# Designing a minibinder against a DUF952 domain-containing protein

The target is a DUF952 domain-containing protein from an Acidimicrobiales bacterium.

Target sequence: MSIVAPALFHILGADEWAAAQAVGWYEPDGFAAEGFVHLSERDQILRPANLLYRGQADLSLLRIDPARLEAEVVYEPGSHGEAELFPHLYGQLNIDAVDDVIGFPCEPDGSFVLPAGL

Starting binder: QPVVFTPEQIERARRLRRELYAELREYRRRVRREALAGLGLEYYQRKAEEYRRRMYDGLRLIAALAAQ

Modelled complex:
Amino acid sequence: MSIVAPALFHILGADEWAAAQAVGWYEPDGFAAEGFVHLSERDQILRPANLLYRGQADLSLLRIDPARLEAEVVYEPGSHGEAELFPHLYGQLNIDAVDDVIGFPCEPDGSFVLPAGL
Amino acid sequence: QPVVFTPEQIERARRLRRELYAELREYRRRVRREALAGLGLEYYQRKAEEYRRRMYDGLRLIAALAAQ
Repeated sequence: MSIVAPALFHILGADEWAAAQAVGWYEPDGFAAEGFVHLSERDQILRPANLLYRGQADLSLLRIDPARLEAEVVYEPGSHGEAELFPHLYGQLNIDAVDDVIGFPCEPDGSFVLPAGL
Repeated sequence: QPVVFTPEQIERARRLRRELYAELREYRRRVRREALAGLGLEYYQRKAEEYRRRMYDGLRLIAALAAQ
């Protein structure tokens, strides 16, 4: 019997990803203040994409195997009373938990749709 | 410029982070339990801030030690 947790995802700049690979872990902006990395399930990706990243170029979408994460994932409501639970990673994102890196371009109007085959 | 670590330094940092996260996980779970048992939201928020400082300071120390 095989139990596989669903993949998790994170949006970042391609240059941020390159820098993270050199040191072996990743800390997004705001990590020191929040104490966790924001992650998304597949069906949650477009919420941060269209809220925070509209019109930005040169983004990547990280596919993450939660079984390989060093820090704990805790599902919590969003910070402003959202009922939907989001996965928060309470520590640095270790880069060896990332099993795919996918280009994440915006549409001509600056919005995002999920990449094909995701 | 980001510091570039060797594979050996990265693995050393990983071992140290595993220990830090285990301690912080136990701390976080205890604080949550105590807050729910009656110490309340203000206690939780104060301890969450302490947790964040300890995690950040610990991660910085681990990076420095792994680089030696």

Every structure and outcome here is a computational prediction, and none has been confirmed by experiment.

## Step 1: R17L/R25N

Q: Could R17L/R25N give the binder a tighter hold on the target?

A: No, the predicted hold is looser. In the parent, here the starting design, Arg17 and Arg25 of the first helix form salt bridges with target Glu70 and Glu72, respectively. Neither leucine nor asparagine carries a charge to pair with a glutamate, which may explain why the variant has no reliable docking position.

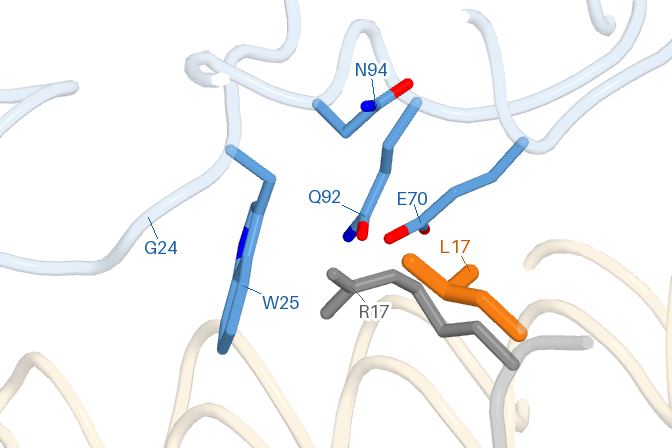
R17L overlaid on the parent's pose near target Trp25 and Glu70, with the old side chain gray, the new one orange and target residues blue. Dashes in these pictures mark polar contacts in a single prediction; a bond that most other predictions lack is treated as absent in the text.

## Step 2: I10R

Q: Does the I10R variant outperform the parent at binding?

A: Yes, by a wide predicted margin. Ile10, in the binder's first helix, has no consistent target contact, whereas Arg10 hydrogen-bonds to the backbone of target Gln21 and Ala22. Arginine's reach and hydrogen-bond donors probably turn an idle position into an anchor. This variant becomes the parent.

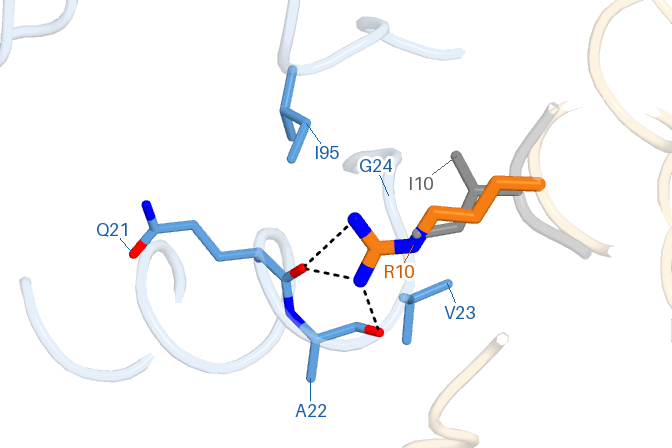
I10R beside target Gln21, Ala22 and Gly24.

## Step 3: Y21R/R52M

Q: How would you describe the impact of Y21R/R52M on binding?

A: Strongly negative, most likely, by prediction. Binder Tyr21 rests against target Glu70, Ala71 and Gly91 and hydrogen-bonds to the Gln92 backbone. Arg52, in the binder's second helix, lies along target Ala33, Glu34 and Gly35, bonding to the Ala33 backbone. The variant cannot be placed confidently, and either the missing ring or the missing polar tip could be responsible.

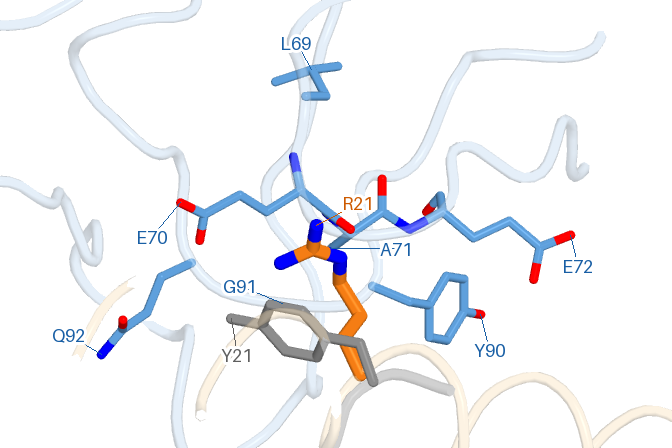
Y21R overlaid on the parent's pose among target Glu70, Ala71, Gly91 and Gln92.

## Step 4: R14Y/R52L

Q: Does R14Y/R52L reduce the binder's affinity for the target?

A: Yes, predicted affinity falls sharply. Tyrosine cannot reproduce the salt bridge from binder Arg14, in the first helix, to target Glu70, and leucine cannot supply Arg52's hydrogen bond to target Ala33. No dependable pose emerges, and the two effects cannot be separated.

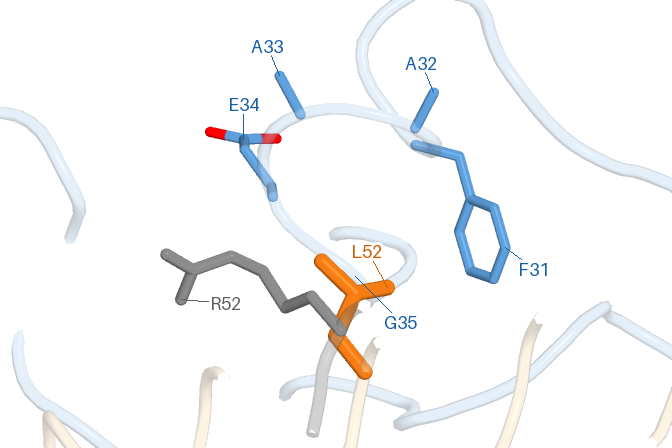
R52L near target Ala33, Glu34 and Gly35.

## Step 5: V4L/Y21K

Q: Could V4L/Y21K tighten the binder's grip?

A: No, the modelled grip is much looser, and the docking is uncertain. Val4, in the binder's opening loop, only grazes target Ala22, while Tyr21 is well seated around target Ala71 and Gly91. A flexible lysine seems a poor stand-in for that flat ring, though Leu4 may also contribute.

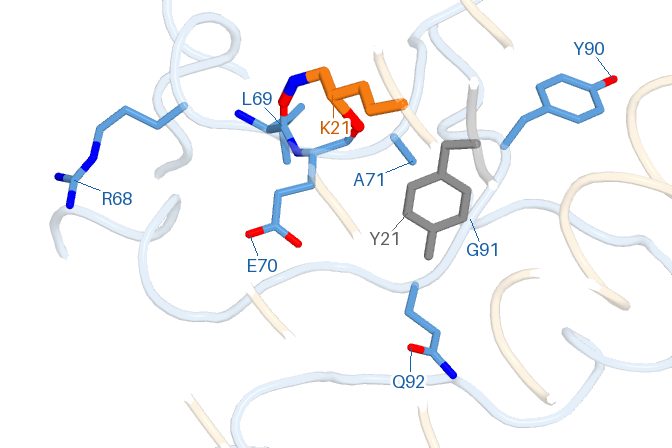
Y21K near target Glu70, Ala71, Gly91 and Gln92.

## Step 6: R14I/Y21F

Q: Does R14I/Y21F bind better than the parent?

A: No, it is predicted to underperform badly. Phenylalanine keeps the ring at binder position 21 but lacks the hydroxyl, the likely partner of the target's Gln92 backbone. Isoleucine also removes the charge that Arg14 offers target Glu70. With both changed and no trustworthy pose, the hydroxyl's own worth remains open.

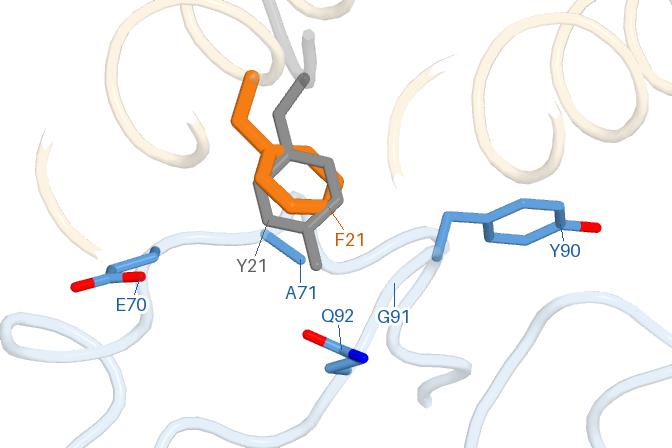
Y21F beside target Glu70, Ala71, Gly91 and Gln92.

## Step 7: R28K/L59I

Q: What impact does R28K/L59I have on binding?

A: A large negative one is predicted, although both substitutions are conservative. In the parent, Arg28 pairs with target Glu72 and leans on Tyr90, while Leu59, in the second helix, nestles against target Phe31 and Gln92. Lysine is shorter than arginine and isoleucine branches nearer the backbone, so shape may matter. The variant's placement is too uncertain to tell.

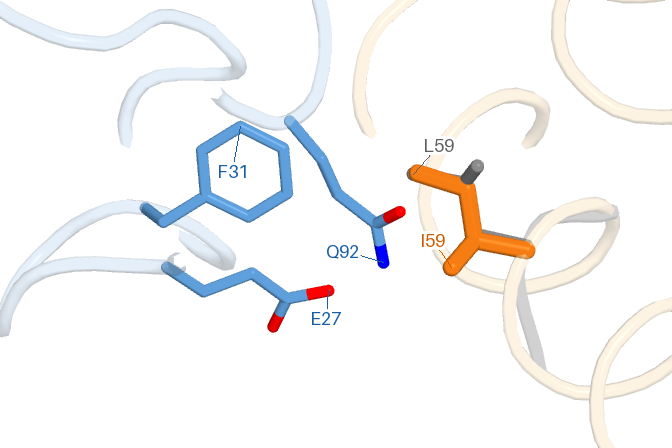
L59I overlaid on the parent's pose near target Phe31 and Gln92.

## Step 8: R14Q/R60M

Q: Does R14Q/R60M lower affinity?

A: Yes, the computed drop is steep. Binder Arg14 and Arg60 form salt bridges with target Glu70 and Glu27, respectively, one from each helix. Glutamine and methionine are fairly long but neutral, and the variant finds no convincing pose. This acidic surface plausibly needs positive partners.

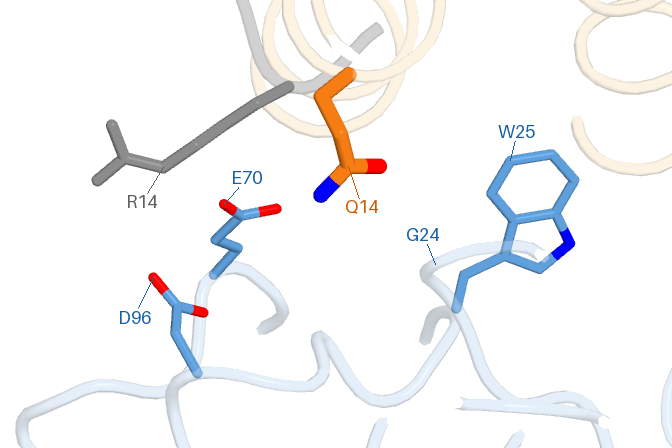
R14Q near target Glu70 and Asp96.

## Step 9: F5L/R25I

Q: Could F5L/R25I make the binder hold on more tightly?

A: No, a far weaker hold is expected. Phe5, in the binder's opening loop, lies against target Trp25, and binder Arg25 against target Glu72. Leucine offers the tryptophan no aromatic ring, and isoleucine puts a greasy group by an acid. Either could account for the unresolved docking.

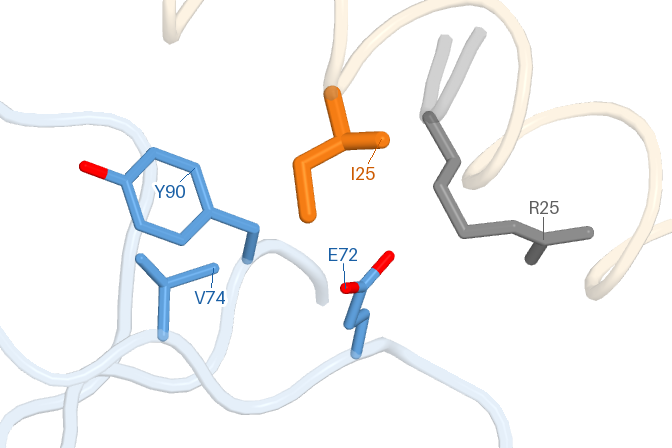
R25I near target Glu72, Val74 and Tyr90.

## Step 10: R10V/R14F

Q: Does the R10V/R14F variant outdo the parent?

A: No, its predicted binding falls far short, with no settled pose. Valine cannot make binder Arg10's hydrogen bonds to target Gln21 and Ala22, so it probably undoes the gain of step 2. Phenylalanine also removes the charge facing target Glu70.

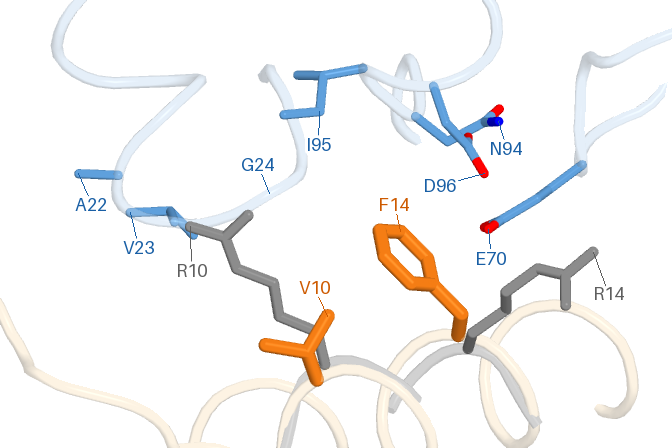
R10V and R14F overlaid on the parent's pose near target Ala22, Glu70 and Asp96.

## Step 11: Y51R

Q: How does Y51R affect binding?

A: Very negatively, according to the prediction. Tyr51, in the binder's second helix, packs against target Tyr90, and this substitution alone leaves the complex without a reliable arrangement. The spot appears to favor ring-against-ring contact, so arginine is not welcome everywhere on this target.

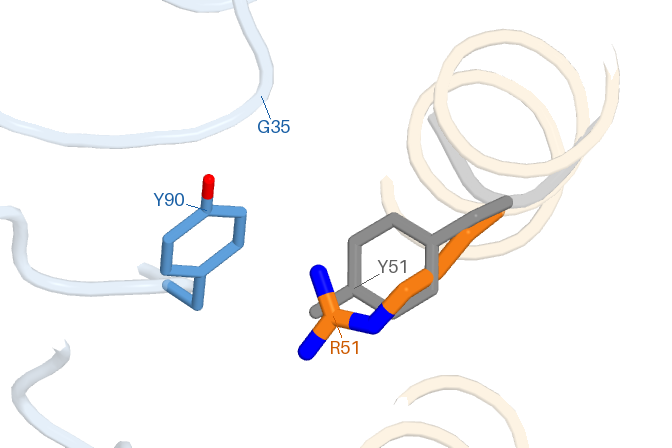
Y51R overlaid on the parent's pose near target Gly35 and Tyr90.

## Step 12: V3R/A63E

Q: Does V3R/A63E reduce affinity?

A: No, it raises predicted affinity. In the binder's opening loop, Val3 brushes target Ala22 and Val23, and Arg3 brushes only Val23. In the second helix, Glu63 keeps Ala63's contact with target Trp25 but brings a negative charge near target Glu27, normally a drawback. These contacts do not explain the gain. Both substitutions pass into the new parent.

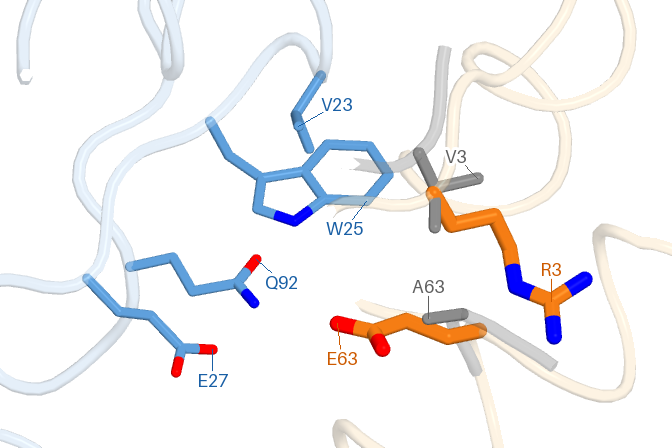
A63E and V3R with target Val23, Trp25, Glu27 and Gln92.

## Step 13: R25L/L59I

Q: Could R25L/L59I strengthen the hold on the target?

A: No, the predicted hold is far looser and the pose indeterminate. Leucine replaces binder Arg25 beside target Glu72, and isoleucine replaces Leu59 against target Phe31 and Gln92. Ile59 also features in the setback of step 7, which casts suspicion on it, but it is never tested alone.

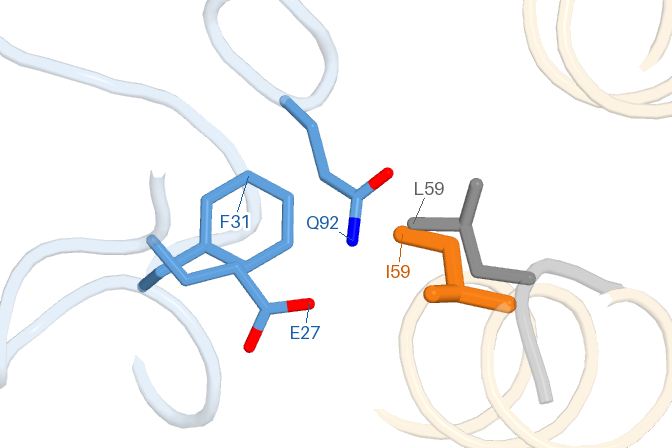
L59I near target Glu27, Phe31 and Gln92.

## Step 14: R25K/D57F

Q: Does the R25K/D57F variant outperform the parent?

A: Yes, it is predicted to bind better. Binder Lys25 rests on target Glu72 as the arginine does, though binder Arg29 loses its salt bridge to that glutamate. Position 57, in the second helix, has no lasting target contact as either aspartate or phenylalanine. The contacts offer no clear reason for the improvement. This variant becomes the parent.

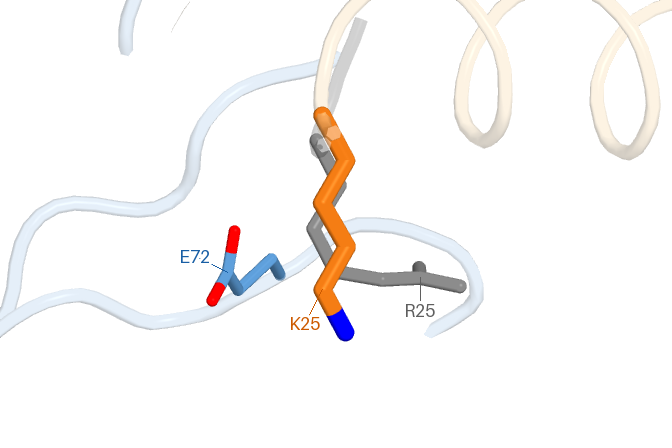
R25K beside target Glu72.

## Step 15: R10L/R28Y

Q: How would you describe the effect of R10L/R28Y on binding?

A: Markedly negative, in the model. Binder Leu10 touches target Trp25, giving up Arg10's bonds to the Gln21 and Ala22 backbone. Binder Tyr28 meets target Glu72 and Val74, without Arg28's salt bridge or Tyr90 contact.

Elsewhere, binder Arg18 reaches target Glu70 and Arg29 regains its bridge to Glu72, but Arg52 lets go of target Ala33 and Glu34. The new contacts apparently cannot repay the lost polar anchors.

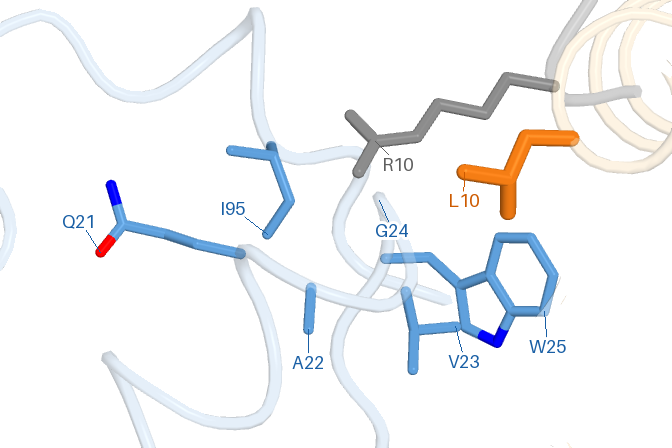
R10L near target Gln21, Ala22 and Trp25.

## Step 16: R28I/R52K

Q: Does R28I/R52K weaken affinity?

A: Yes, predicted affinity drops a long way. Binder Ile28 scarcely reaches target Glu72, where Arg28 makes a salt bridge. Binder Lys52 sits against target Gly35 and Tyr90, lacking Arg52's hydrogen bond to Ala33 and contact with Glu34. Meanwhile, binder Tyr56 gains contact with target Phe31, and Phe5 slips off target Val23. Charge alone does not preserve position 52's contacts, although Ile28 may share the blame.

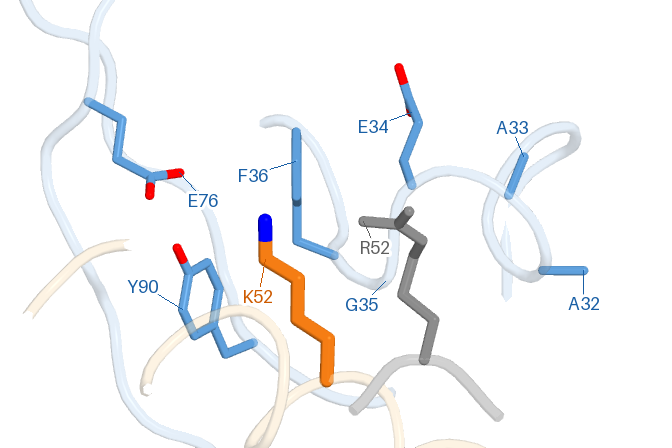
R52K near target Ala33, Glu34, Gly35 and Tyr90.

## Step 17: R14Y/R52Q

Q: Could R14Y/R52Q give a firmer hold?

A: No, the computed hold is much weaker, with no credible pose. In this parent, Arg14 bridges to both Glu70 and Asp96 of the target, which neutral tyrosine cannot do. Glutamine can donate hydrogen bonds, but may be too short to reach the target's Ala33 backbone as Arg52 does.

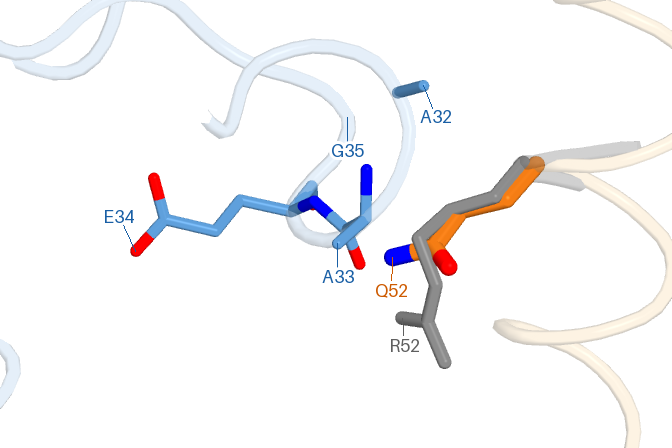
R52Q overlaid on the parent's pose near target Ala33, Glu34 and Gly35.

## Step 18: R14K

Q: Does the R14K variant beat the parent at binding?

A: No, they are predicted to perform alike. Binder Lys14 still lies against target Glu70 and pairs with Asp96, though the salt bridge to Glu70 is gone. Every neutral replacement here belongs to a poorly faring pair, so positive charge may be what counts. The parent keeps Arg14.

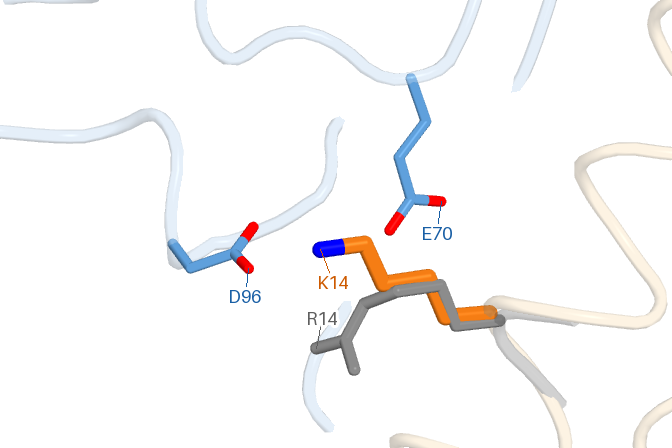
R14K beside target Glu70 and Asp96.

## Step 19: K25R

Q: What is the impact of K25R on binding?

A: Negligible, most likely, as modelled. Either side chain rests on target Glu72, and with Arg25 restored, binder Arg29 recovers its salt bridge to that residue. Since the two are interchangeable here, the gain in step 14 probably comes from D57F, by some route other than direct contact. The parent keeps Lys25.

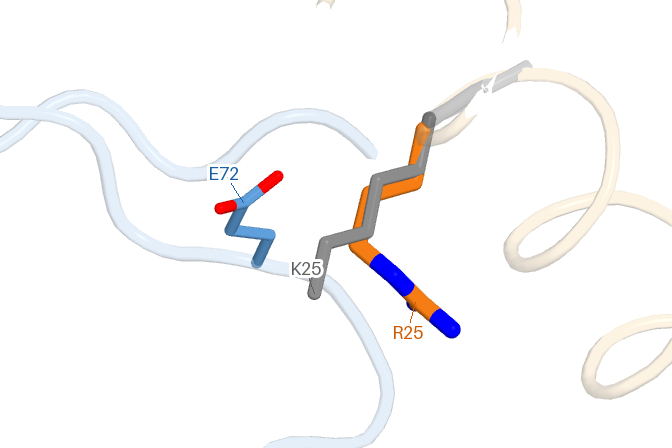
K25R beside target Glu72.

## The final design

The best design is the variant from step 14, carrying V3R/I10R/R25K/D57F/A63E. It has a confidently modelled interface and is predicted to bind far better than the start.

Final binder: QPRVFTPEQRERARRLRRELYAELKEYRRRVRREALAGLGLEYYQRKAEEYRRRMYFGLRLIEALAAQ

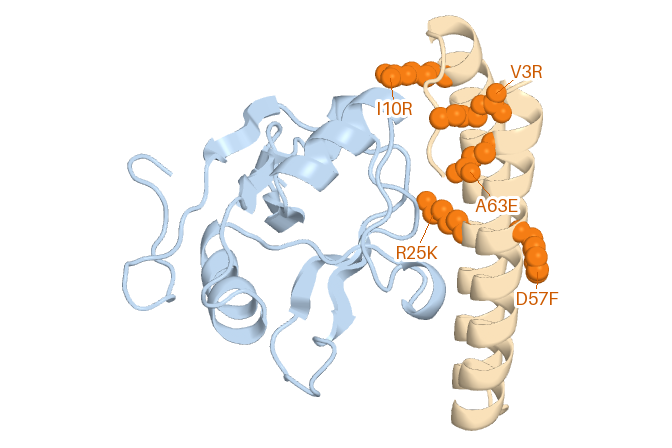
The whole final complex, with the target pale blue, the binder pale orange and side chains that differ from the start as orange spheres.

## What this target wants from a binder

The predictions favor long, positive side chains facing the target's acids: binder Arg14 at Glu70 and Asp96, Arg17 at Glu70, position 25 and Arg28 at Glu72, and Arg60 at Glu27. Lysine serves equally well at 14 and 25. They also favor arginines that reach the target's backbone, Arg10 to Gln21 and Ala22, and Arg52 to Ala33.

Around these, the favored packing comes from binder Phe5 on target Val23 and Trp25, Tyr21 by Ala71 and Gly91 with a hydrogen bond to Gln92, Tyr51 on Tyr90, and Met55 and Leu59 on Phe31. Arg3, Phe57 and Glu63 accompany gains that remain unexplained, although in the final model Glu63 hydrogen-bonds to target Gln92.

The predictions argue against neutralizing the interface's positive residues, replacing either tyrosine, or assuming that similar side chains are safe at 28, 52 and 59. Most of those warnings rest on paired substitutions. The clearest evidence from single changes favors arginine at 10 and tyrosine at 51.